# Side-chain replacements in an antibody Fv against a cAMP-binding protein

The target is a cAMP-binding protein from Pseudomonadota.

Target sequence, whose residues carry no prefix: MTPVAIHDRHVDNLPGLDYEKFKAGAEIFREGRPGHKAYIVHSGLVEISKVSPTGECVIGYIGAGEIFGEMAPIDEEPRMASARALRDTVCVVVPEDLFRKKVEGAEPFVRDLLQVLVQALRSVSDRLN

Starting Fv, with heavy (H:) and light (L:) chains each numbered sequentially: VH: EVKLQESGPGLVAPSQSLSITCTVSGFSLTKVTVNWVRQPPGKGLEWLGMIWGPDDRDYNSALKSRLSISKDNSKSQVFLKMNSLQTDDTARYYCARTDYKIAPGSMDYWGQGTSVTVSS VL: DIELTQSPASLAVSLGQRATISCRASKSLSSHSAKLMFWYQQKPGQPPKLLIYLLSKRYSGVPDRFWGSGSGTDFTLNIHPVEEEDAATYYCQHFNGVTITFGAGTKLEIK

Modelled complex:
């Protein structure tokens, strides 16, 4: 739900990383589908939304230098929300296996804290419905 | 405390250029969008353009050829330049903040505005 | 770019009654685009103040007697019950991802 900002300008000339481009209005991923990638916004703006009894509800916006879609590869659950490009958007794609290696290589307290925080965020997001 | 304050020339002759500075405090220009909006006396609001945290710019389509928006992040200043002024450019000029992580396009904090009169 | 047509241009409403201000988009907005509708209140000599953001959410400090709704081409701001402090001009605004458009404003007076 809440995005984690990556403050440095690391996207330029990063060998071995894939970029994906999304036109304004394009769906990046949908709530409830399996998710394997995390994304870092290089340019543009991404809308995060969740379906509730009263319709689709926007829960956040992700701008340049910020990460999204990271919860599914962390806790291996389906996408908790949909992501859609509000503007023409370019993302750096972080593959699941690379992302998983980085999470698994984190100090054990940090890794366990991440799992707790992701579960807490999913619980809060479910109650906003 | 979030603040925006406009500073401009007051009176400008026709055909000249307008330069207005918006000085901000309480937030980083790298994290928000700043808009320029004008209001002629007794009339409604007209959006002029905006500059995003990463320096992207968008302009009112009808005015784009006359407008330039820039900023200096280290000085916390945003600049509006408008060329070829005419008397119908007389208005109060505002700068206004958008926190696009909360609501892209919404303007949650406004300056007091600065009055600009275009007259010979 | 879309145009926003506000109606009425002005209205007078008695204390305690409902005021309804309309904002019509020149073309139908998708559900995602319709969420990028905003309402502002402006009193004489003051800058505008944000009232409603993302179609229907009240900004901090805005009483629950204000609410926004709409879809397609038709959007409204409602005020109920109207109080003396609500005398002002109200503007709708849309963001299409690139540009911002304001309606022409609706002046609300208290009878």
């Amino acid at each position: 739900m809440t995005p984690v900002a990556i403050h440095d300008r690391h996207v330029d000339n990063l060998p071995g990383l894939d970029y994906e481009k999304f036109k304004a209005g394009a769906e990046i991923f949908r709530e409830g589908r399996p998710g394997h990638k995390a994304y870092i916004v290089h340019s543009g703006l991404v809308e995060i939304s969740k379906v509730s009894p009263t319709g689709e509800c926007v829960i956040g916006y992700i701008g340049a230098g910020e990460i999204f879609g990271e919860m599914a590869p962390i806790d291996e659950e389906p996408r908790m929300a949909s992501a859609r490009a509000l503007r023409d958007t370019v993302c750096v794609v972080v593959p699941e296996d690379l992302f998983r290696k980085k999470v698994e290589g984190a100090e054990p307290f940090v890794r366990d804290l991440l799992q707790v925080l992701v579960q807490a965020l999913r619980s809060v997001s479910d109650r906003l419905n | 405390e979030v603040k925006l304050q406009e500073s401009g020339p007051g009176l400008v002759a026709p055909s000249q250029s307008l330069s207005i500075t918006c000085t901000v405090s309480g937030f980083s220009l790298t994290k928000v969008t700043v808009n320029w909006v004008r209001q002629p006396p007794g009339k409604g609001l007209e959006w002029l353009g905006m500059i995003w945290g990463p320096d992207d710019r968008d302009y009112n389509s009808a005015l784009k050829s006359r407008l330039s928006i820039s900023k200096d992040n280290s000085k916390s200043q945003v600049f509006l330049k408008m060329n070829s002024l005419q008397t119908d450019d007389t208005a109060r000029y505002y700068c206004a903040r958008t926190d696009y992580k909360i609501a892209p396009g919404s303007m949650d904090y406004w300056g007091q505005g600065t009055s600009v009169t275009v007259s010979s | 770019d879309i145009e926003l047509t506000q109606s009425p241009a002005s209205l007078a409403v008695s204390l305690g009654q409902r005021a309804t201000i309309s904002c019509r988009a020149s073309k139908s907005l998708s559900s995602h685009s319709a969420k990028l509708m905003f309402w502002y209140q402006q009193k004489p000599g003051q800058p505008p103040k944000l009232l409603i953001y993302l179609l229907s959410k009240r900004y901090s400090g805005v009483p629950d007697r204000f609410w926004g709704s709409g879809s397609g081409t038709d959007f409204t701001l409602n005020i109920h019950p109207v109080e003396e402090e609500d005398a002002a001009t109200y503007y709708c605004q849309h963001f299409n991802g690139v540009t911002i458009t304001f309606g022409a404003g609706t002046k609300l007076e208290i009878k």

All structures and outcomes described here are computational predictions, not laboratory measurements.

## 1. H:Asp58 and L:His32

If the binder is edited by changing H:Asp58 to Tyr and L:His32 to Trp, it is predicted to bind far less strongly. In the starting design, H:Asp58 in CDR-H2 forms a salt bridge with Arg87, while L:His32 in CDR-L1 hydrogen-bonds to Glu47, Glu56 and Arg84. The mutant cannot be placed reliably on the target. Losing a charge pair and crowding a polar site are both plausible causes.

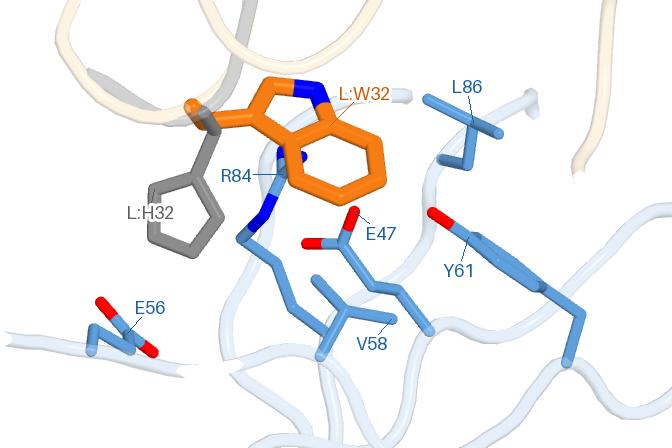
L:His32 to Trp overlaid on the earlier pose near Glu47, Glu56 and Arg84, with the old side chain gray, the new one orange and target residues blue. The close-ups each come from a single predicted structure, whose polar contacts are dashed; the text goes by what most predictions agree on, which may be fewer bonds.

## 2. H:Tyr100 and L:Leu36

The model output for H:Tyr100 to Asn with L:Leu36 to Ile is greatly impaired binding. H:Tyr100 in CDR-H3 originally rests against Leu45, and L:Leu36 in CDR-L1 against Leu86. No dependable pose emerges for the mutant. Asparagine offers little nonpolar surface and isoleucine branches closer to the backbone, so either could weaken the contact with these target leucines.

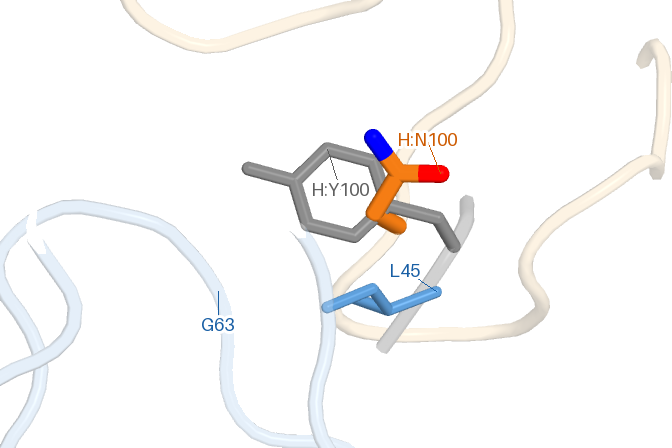
H:Tyr100 to Asn, shown with Leu45 and Gly63.

## 3. L:Gly97 and L:Val98

After replacement of L:Gly97 with Phe and L:Val98 with Thr, the binder is expected to bind much more loosely. In the starting CDR-L3, L:Gly97 makes a backbone hydrogen bond with Arg87, which L:Val98 only grazes. The mutant's placement is uncertain, but the bond may depend on a close approach or backbone shape that glycine permits.

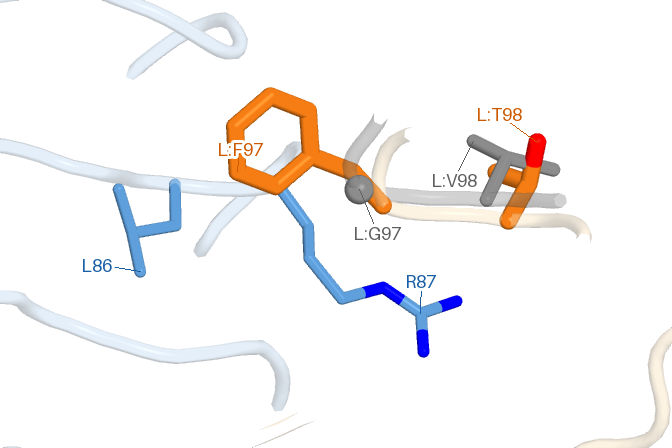
L:Gly97 to Phe and L:Val98 to Thr, shown with Leu86 and Arg87.

## 4. H:Lys31 and H:Pro104

With H:Lys31 changed to Asn and H:Pro104 to Leu, the binder is predicted to hold the target far less strongly. H:Lys31 in CDR-H1 has no lasting target contact, whereas H:Pro104 in CDR-H3 nestles among Leu45, Tyr61 and Leu86. The mutant yields no trustworthy complex. Leucine remains hydrophobic, so the loss may concern proline's compact shape or its restraint on the loop.

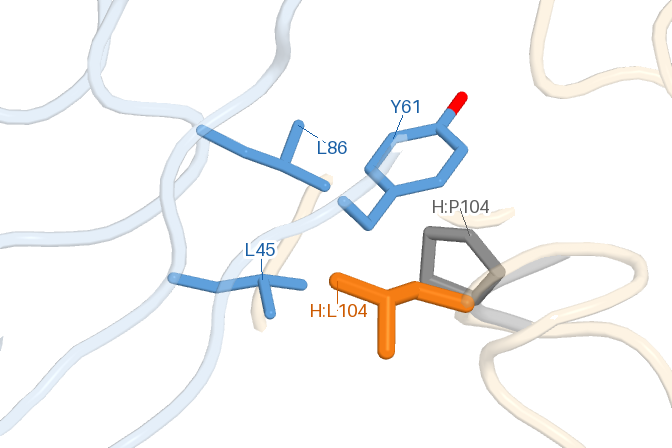
H:Pro104 to Leu overlaid on the earlier pose, with Leu45, Tyr61 and Leu86.

## 5. H:Tyr100 and H:Ala103

For H:Tyr100 to Trp with H:Ala103 to Leu, the model indicates severely impaired binding. The tyrosine lies against Leu45, and the alanine makes no persistent contact. Both replacements enlarge CDR-H3 and may crowd it, although the mutant's pose is too uncertain to show this. The starting design remains the best design so far.

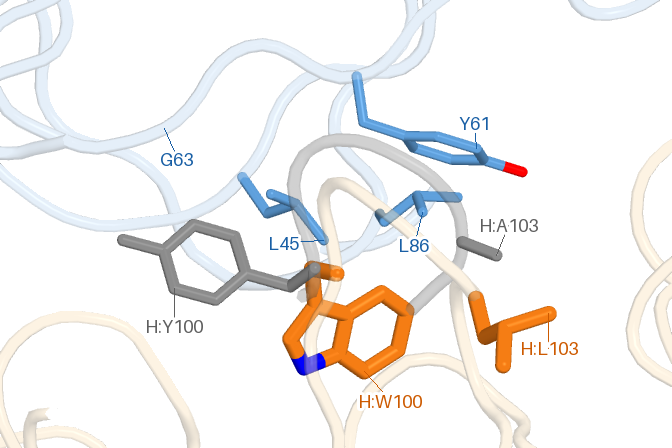
H:Tyr100 to Trp and H:Ala103 to Leu, shown with Leu45, Tyr61, Gly63 and Leu86.

## 6. L:Ala34 and L:Leu36

After L:Ala34 is changed to Ser and L:Leu36 to Tyr, the modelled binder likely binds tighter. Neither alanine nor serine at L:34 engages the target steadily. L:Tyr36 keeps the leucine's contact with Leu86, adds one with Tyr61, and hydrogen-bonds to Glu47 and Tyr61. A ring tipped with a hydroxyl appears to suit this boundary between nonpolar and polar surface.

Elsewhere, H:Lys101 gains a hydrogen bond to the Tyr61 backbone, and L:His32 loses its bond to Glu47. Both replacements are carried forward in the new best design so far.

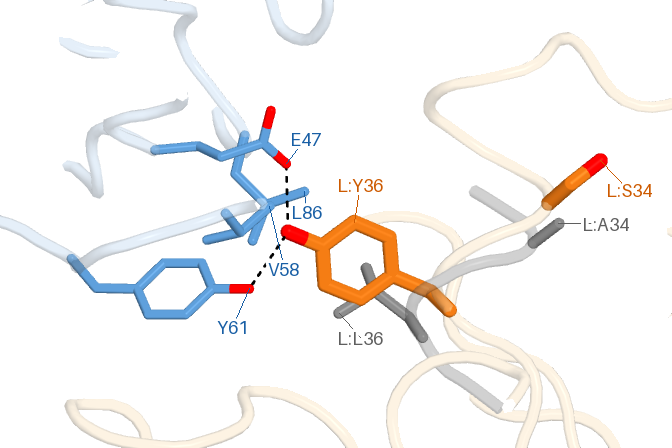
L:Leu36 to Tyr and L:Ala34 to Ser, shown with Glu47, Val58, Tyr61 and Leu86.

## 7. H:Pro104 and L:His32

If the best design so far is edited by changing H:Pro104 to Val and L:His32 to Asp, its predicted binding becomes far weaker. The proline's contacts with Leu45, Tyr61 and Leu86, and the histidine's bonds to Glu56 and Arg84, give way to an unresolved pose. Valine lacks proline's backbone constraint, and aspartate may be repelled by Glu47 and Glu56.

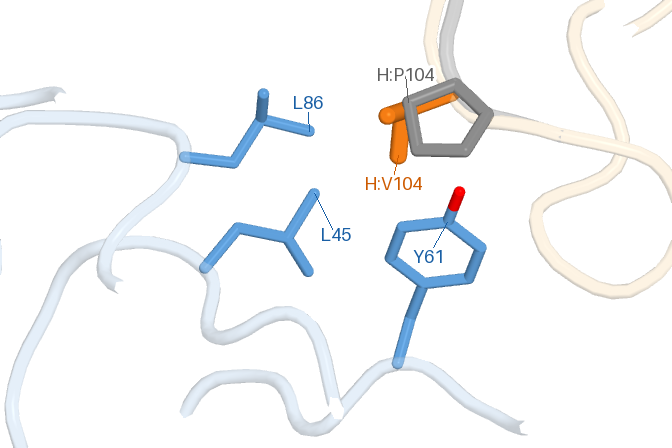
H:Pro104 to Val overlaid on the earlier pose, with Leu45, Tyr61 and Leu86.

## 8. H:Asp56 and L:Val98

The model output for H:Asp56 to Gln with L:Val98 to Asp is essentially unaltered binding. Both positions only brush Arg87 before and after, and the glutamine in CDR-H2 also skims Ser43. L:Lys35 loses a hydrogen bond to the Glu56 backbone. Such peripheral contacts probably contribute little, and the pair is not retained.

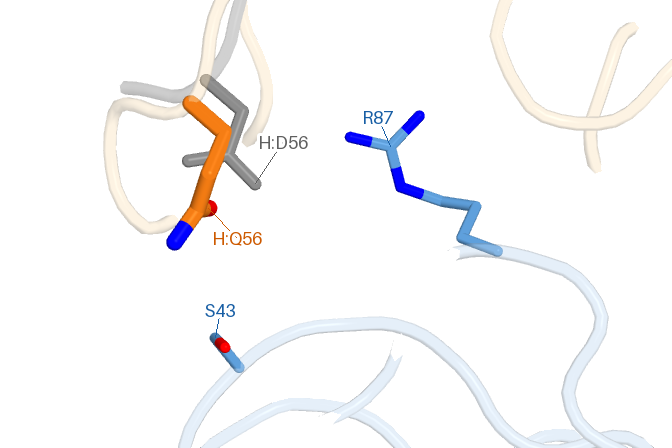
H:Asp56 to Gln, shown with Ser43 and Arg87.

## 9. H:Arg57 and L:Tyr36

After replacement of H:Arg57 with Ile and L:Tyr36 with Leu, the binder is expected to bind more loosely. Neither residue at H:57 makes a stable target contact. The restored leucine reaches only Leu86, giving up the tyrosine's interactions with Glu47 and Tyr61, and the bonds from H:Lys101 and L:Lys35 to the target backbone also disappear.

H:Tyr100 now meets Gly63 and L:His32 regains Glu47, apparently without compensating. Since L:Ser34 is still present, the result points to tyrosine as the useful change in mutant 6, though H:Ile57 may share in the decline.

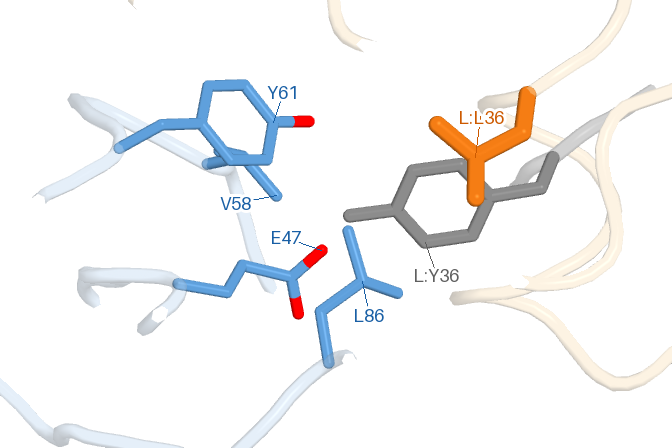
L:Tyr36 to Leu, shown with Glu47, Val58, Tyr61 and Leu86.

## 10. L:Lys35 and L:Gly97

With L:Lys35 changed to His and L:Gly97 to Trp, the binder is predicted to bind far less strongly. The lysine bonds to the Glu56 backbone and the glycine to Arg87, but the mutant has no credible pose. As in mutant 3, an aromatic side chain may not fit at L:97. The shorter, largely uncharged histidine may also suit the acidic surface less well.

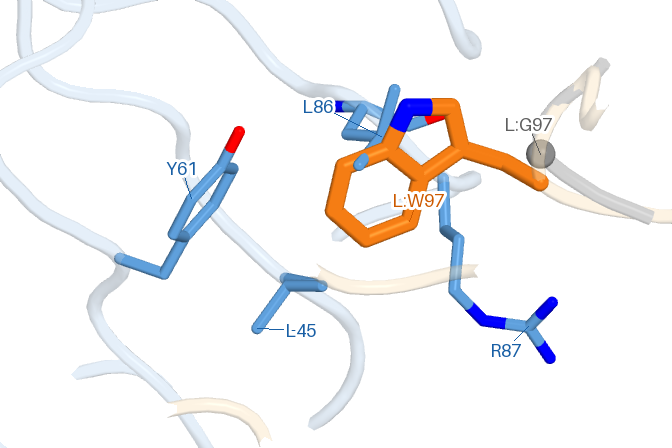
L:Gly97 to Trp overlaid on the earlier pose, with Leu45, Tyr61, Leu86 and Arg87.

## 11. H:Lys101 and L:His32

For H:Lys101 to Gly with L:His32 to Arg, the model reports greatly impaired binding and cannot settle on a pose. Glycine removes the side chain that forms a salt bridge with Glu66 and bonds to the Tyr61 backbone. Arginine could pair with Glu56, but would bring positive charge beside Arg84. Tryptophan, aspartate and arginine may all fit this mixed-charge site less well than histidine, although each is tested alongside another replacement.

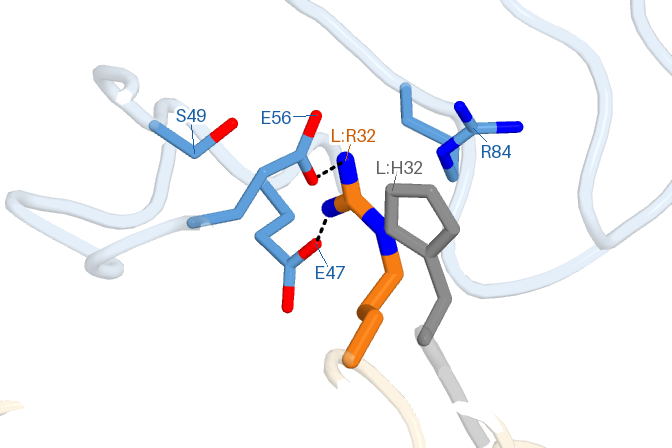
L:His32 to Arg, shown with Glu47, Ser49, Glu56 and Arg84.

## 12. L:Ser30 and L:Val98

After L:Ser30 is changed to Pro and L:Val98 to Asp, the modelled binder likely binds tighter. L:30 has no steady target contact in either form, and L:98 loses its faint contact with Arg87, so direct contacts do not explain the gain.

Elsewhere, salt bridges form between H:Asp56 and Arg87 and between L:Lys35 and Glu47. L:His32 loses its hydrogen bonds to Glu56 and Arg84, and L:Lys35 its bond to the Glu56 backbone. Proline may reshape CDR-L1, but its effect is not isolated. This mutant becomes the best design so far.

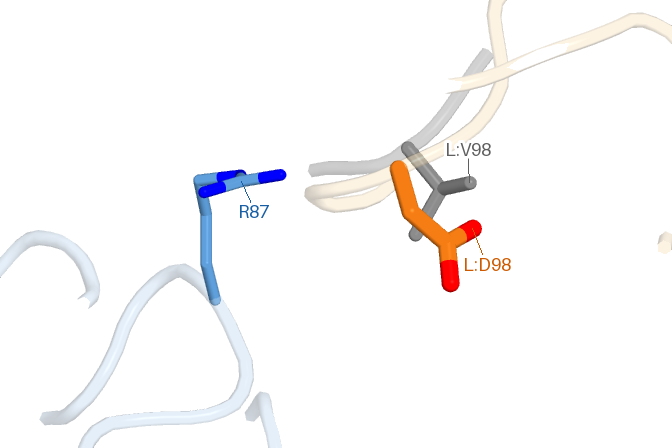
L:Val98 to Asp, shown with Arg87.

## 13. H:Asp56 and H:Pro104

If this binder is edited by changing H:Asp56 to Glu and H:Pro104 to Phe, it is predicted to bind much less strongly. H:Asp56 pairs with Arg9 and Arg87 beforehand, and no reliable complex is obtained afterwards. Glutamate preserves that charge, so suspicion falls on the loss of proline against Leu45, Tyr61 and Leu86, consistent with mutants 4 and 7.

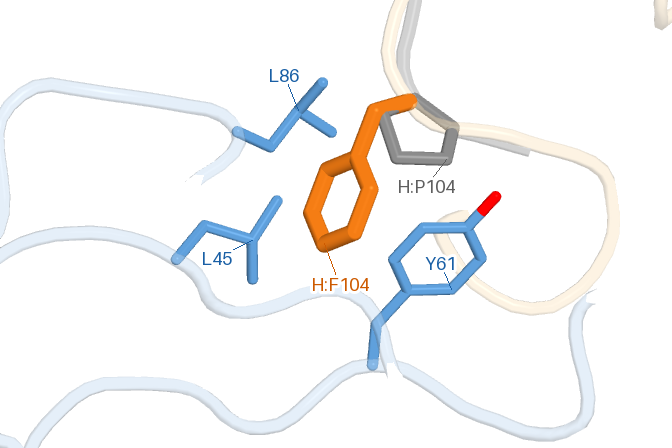
H:Pro104 to Phe overlaid on the earlier pose, with Leu45, Tyr61 and Leu86.

## 14. H:Pro54 and H:Asp55

The model output for H:Pro54 to Trp with H:Asp55 to Gly is about the same binding. In CDR-H2, the proline just reaches Arg9 and Ala64, whereas tryptophan lies against Gly63 and Ala64. H:55 has no consistent target contact in either form. Loss of the H:Asp56 salt bridge with Arg87 and the H:Pro104 contact with Leu86 may offset the added surface. The pair is not retained.

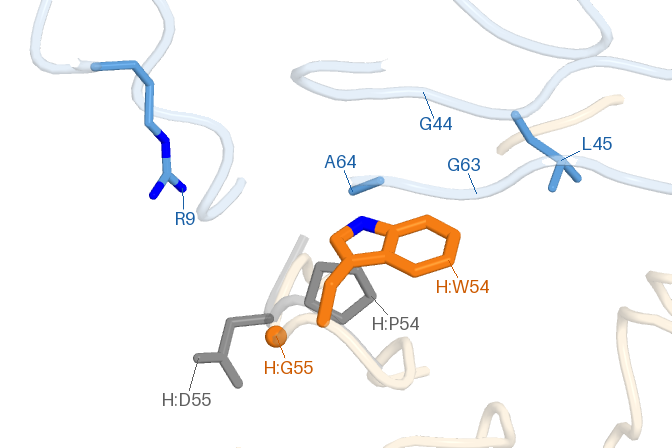
H:Pro54 to Trp and H:Asp55 to Gly, shown with Arg9, Leu45, Gly63 and Ala64.

## 15. H:Pro54 and H:Asp56

After replacement of H:Pro54 with Trp and H:Asp56 with Gln, the binder is expected to bind tighter. Tryptophan again covers Gly63 and Ala64, small residues that leave room for a broad ring. Glutamine gives up the salt bridges with Arg9 and Arg87 and only grazes the latter. L:Phe95 gains contact with Leu45, while H:Trp52 loses Arg87 and H:Pro104 loses Leu86.

Each replacement has already appeared in a neutral pair, so the gain may depend on their combination or on keeping H:Asp55. Both are carried forward.

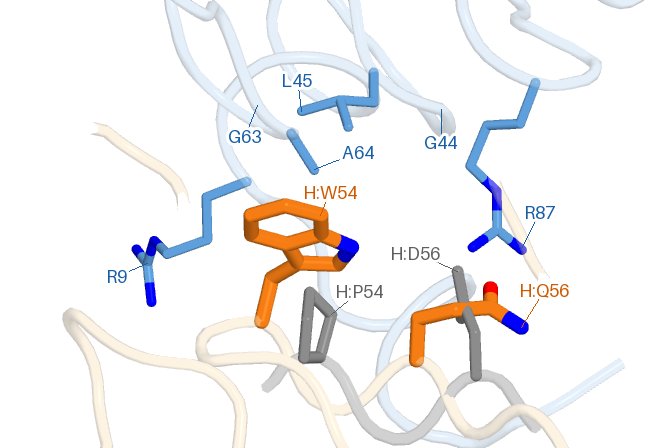
H:Pro54 to Trp and H:Asp56 to Gln, shown with Arg9, Gly63, Ala64 and Arg87.

## The resulting design and the target's preferences

Mutant 15 is the best design overall, with a confidently modelled interface and far better predicted binding than the start. It carries H:Trp54, H:Gln56, L:Pro30, L:Ser34, L:Tyr36 and L:Asp98.

Final sequence: VH: EVKLQESGPGLVAPSQSLSITCTVSGFSLTKVTVNWVRQPPGKGLEWLGMIWGWDQRDYNSALKSRLSISKDNSKSQVFLKMNSLQTDDTARYYCARTDYKIAPGSMDYWGQGTSVTVSS VL: DIELTQSPASLAVSLGQRATISCRASKSLPSHSSKYMFWYQQKPGQPPKLLIYLLSKRYSGVPDRFWGSGSGTDFTLNIHPVEEEDAATYYCQHFNGDTITFGAGTKLEIK

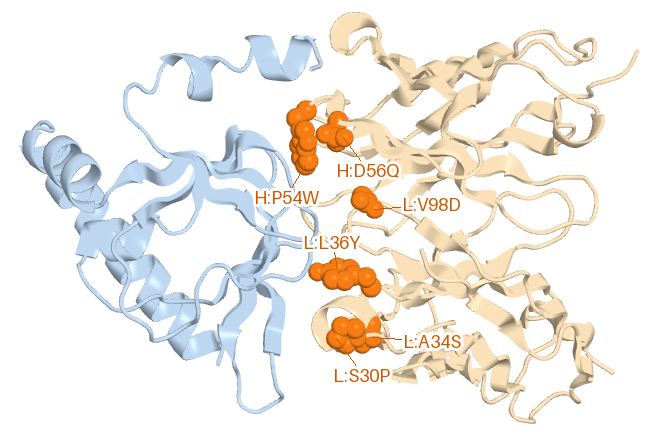
The final complex, with the target pale blue, the binder pale orange and side chains that differ from the start as orange spheres.

The predictions favor ring-shaped side chains over the target's nonpolar patch. H:Trp52, H:Tyr100, H:Pro104 and L:Phe95 gather around Leu45, while H:Trp54 covers the loop at Gly63 and Ala64. Tyrosine at L:36 is well supported, touching Tyr61 and Leu86 while hydrogen-bonding to Glu47 and Tyr61.

Around this patch, they favor complementary charges: H:Lys101 for Glu66, L:Lys35 for Glu47 and Glu56, and H:Asp58 for Arg87. Histidine is retained at L:32 against Arg84, and glycine at L:97 for its backbone bond to Arg87.

They argue against replacing H:Pro104, H:Tyr100 or L:His32, putting aromatic bulk at L:97, or removing the charged anchors at H:58, H:101 and L:35. Because all replacements are tested in pairs, these preferences for individual positions remain inferences.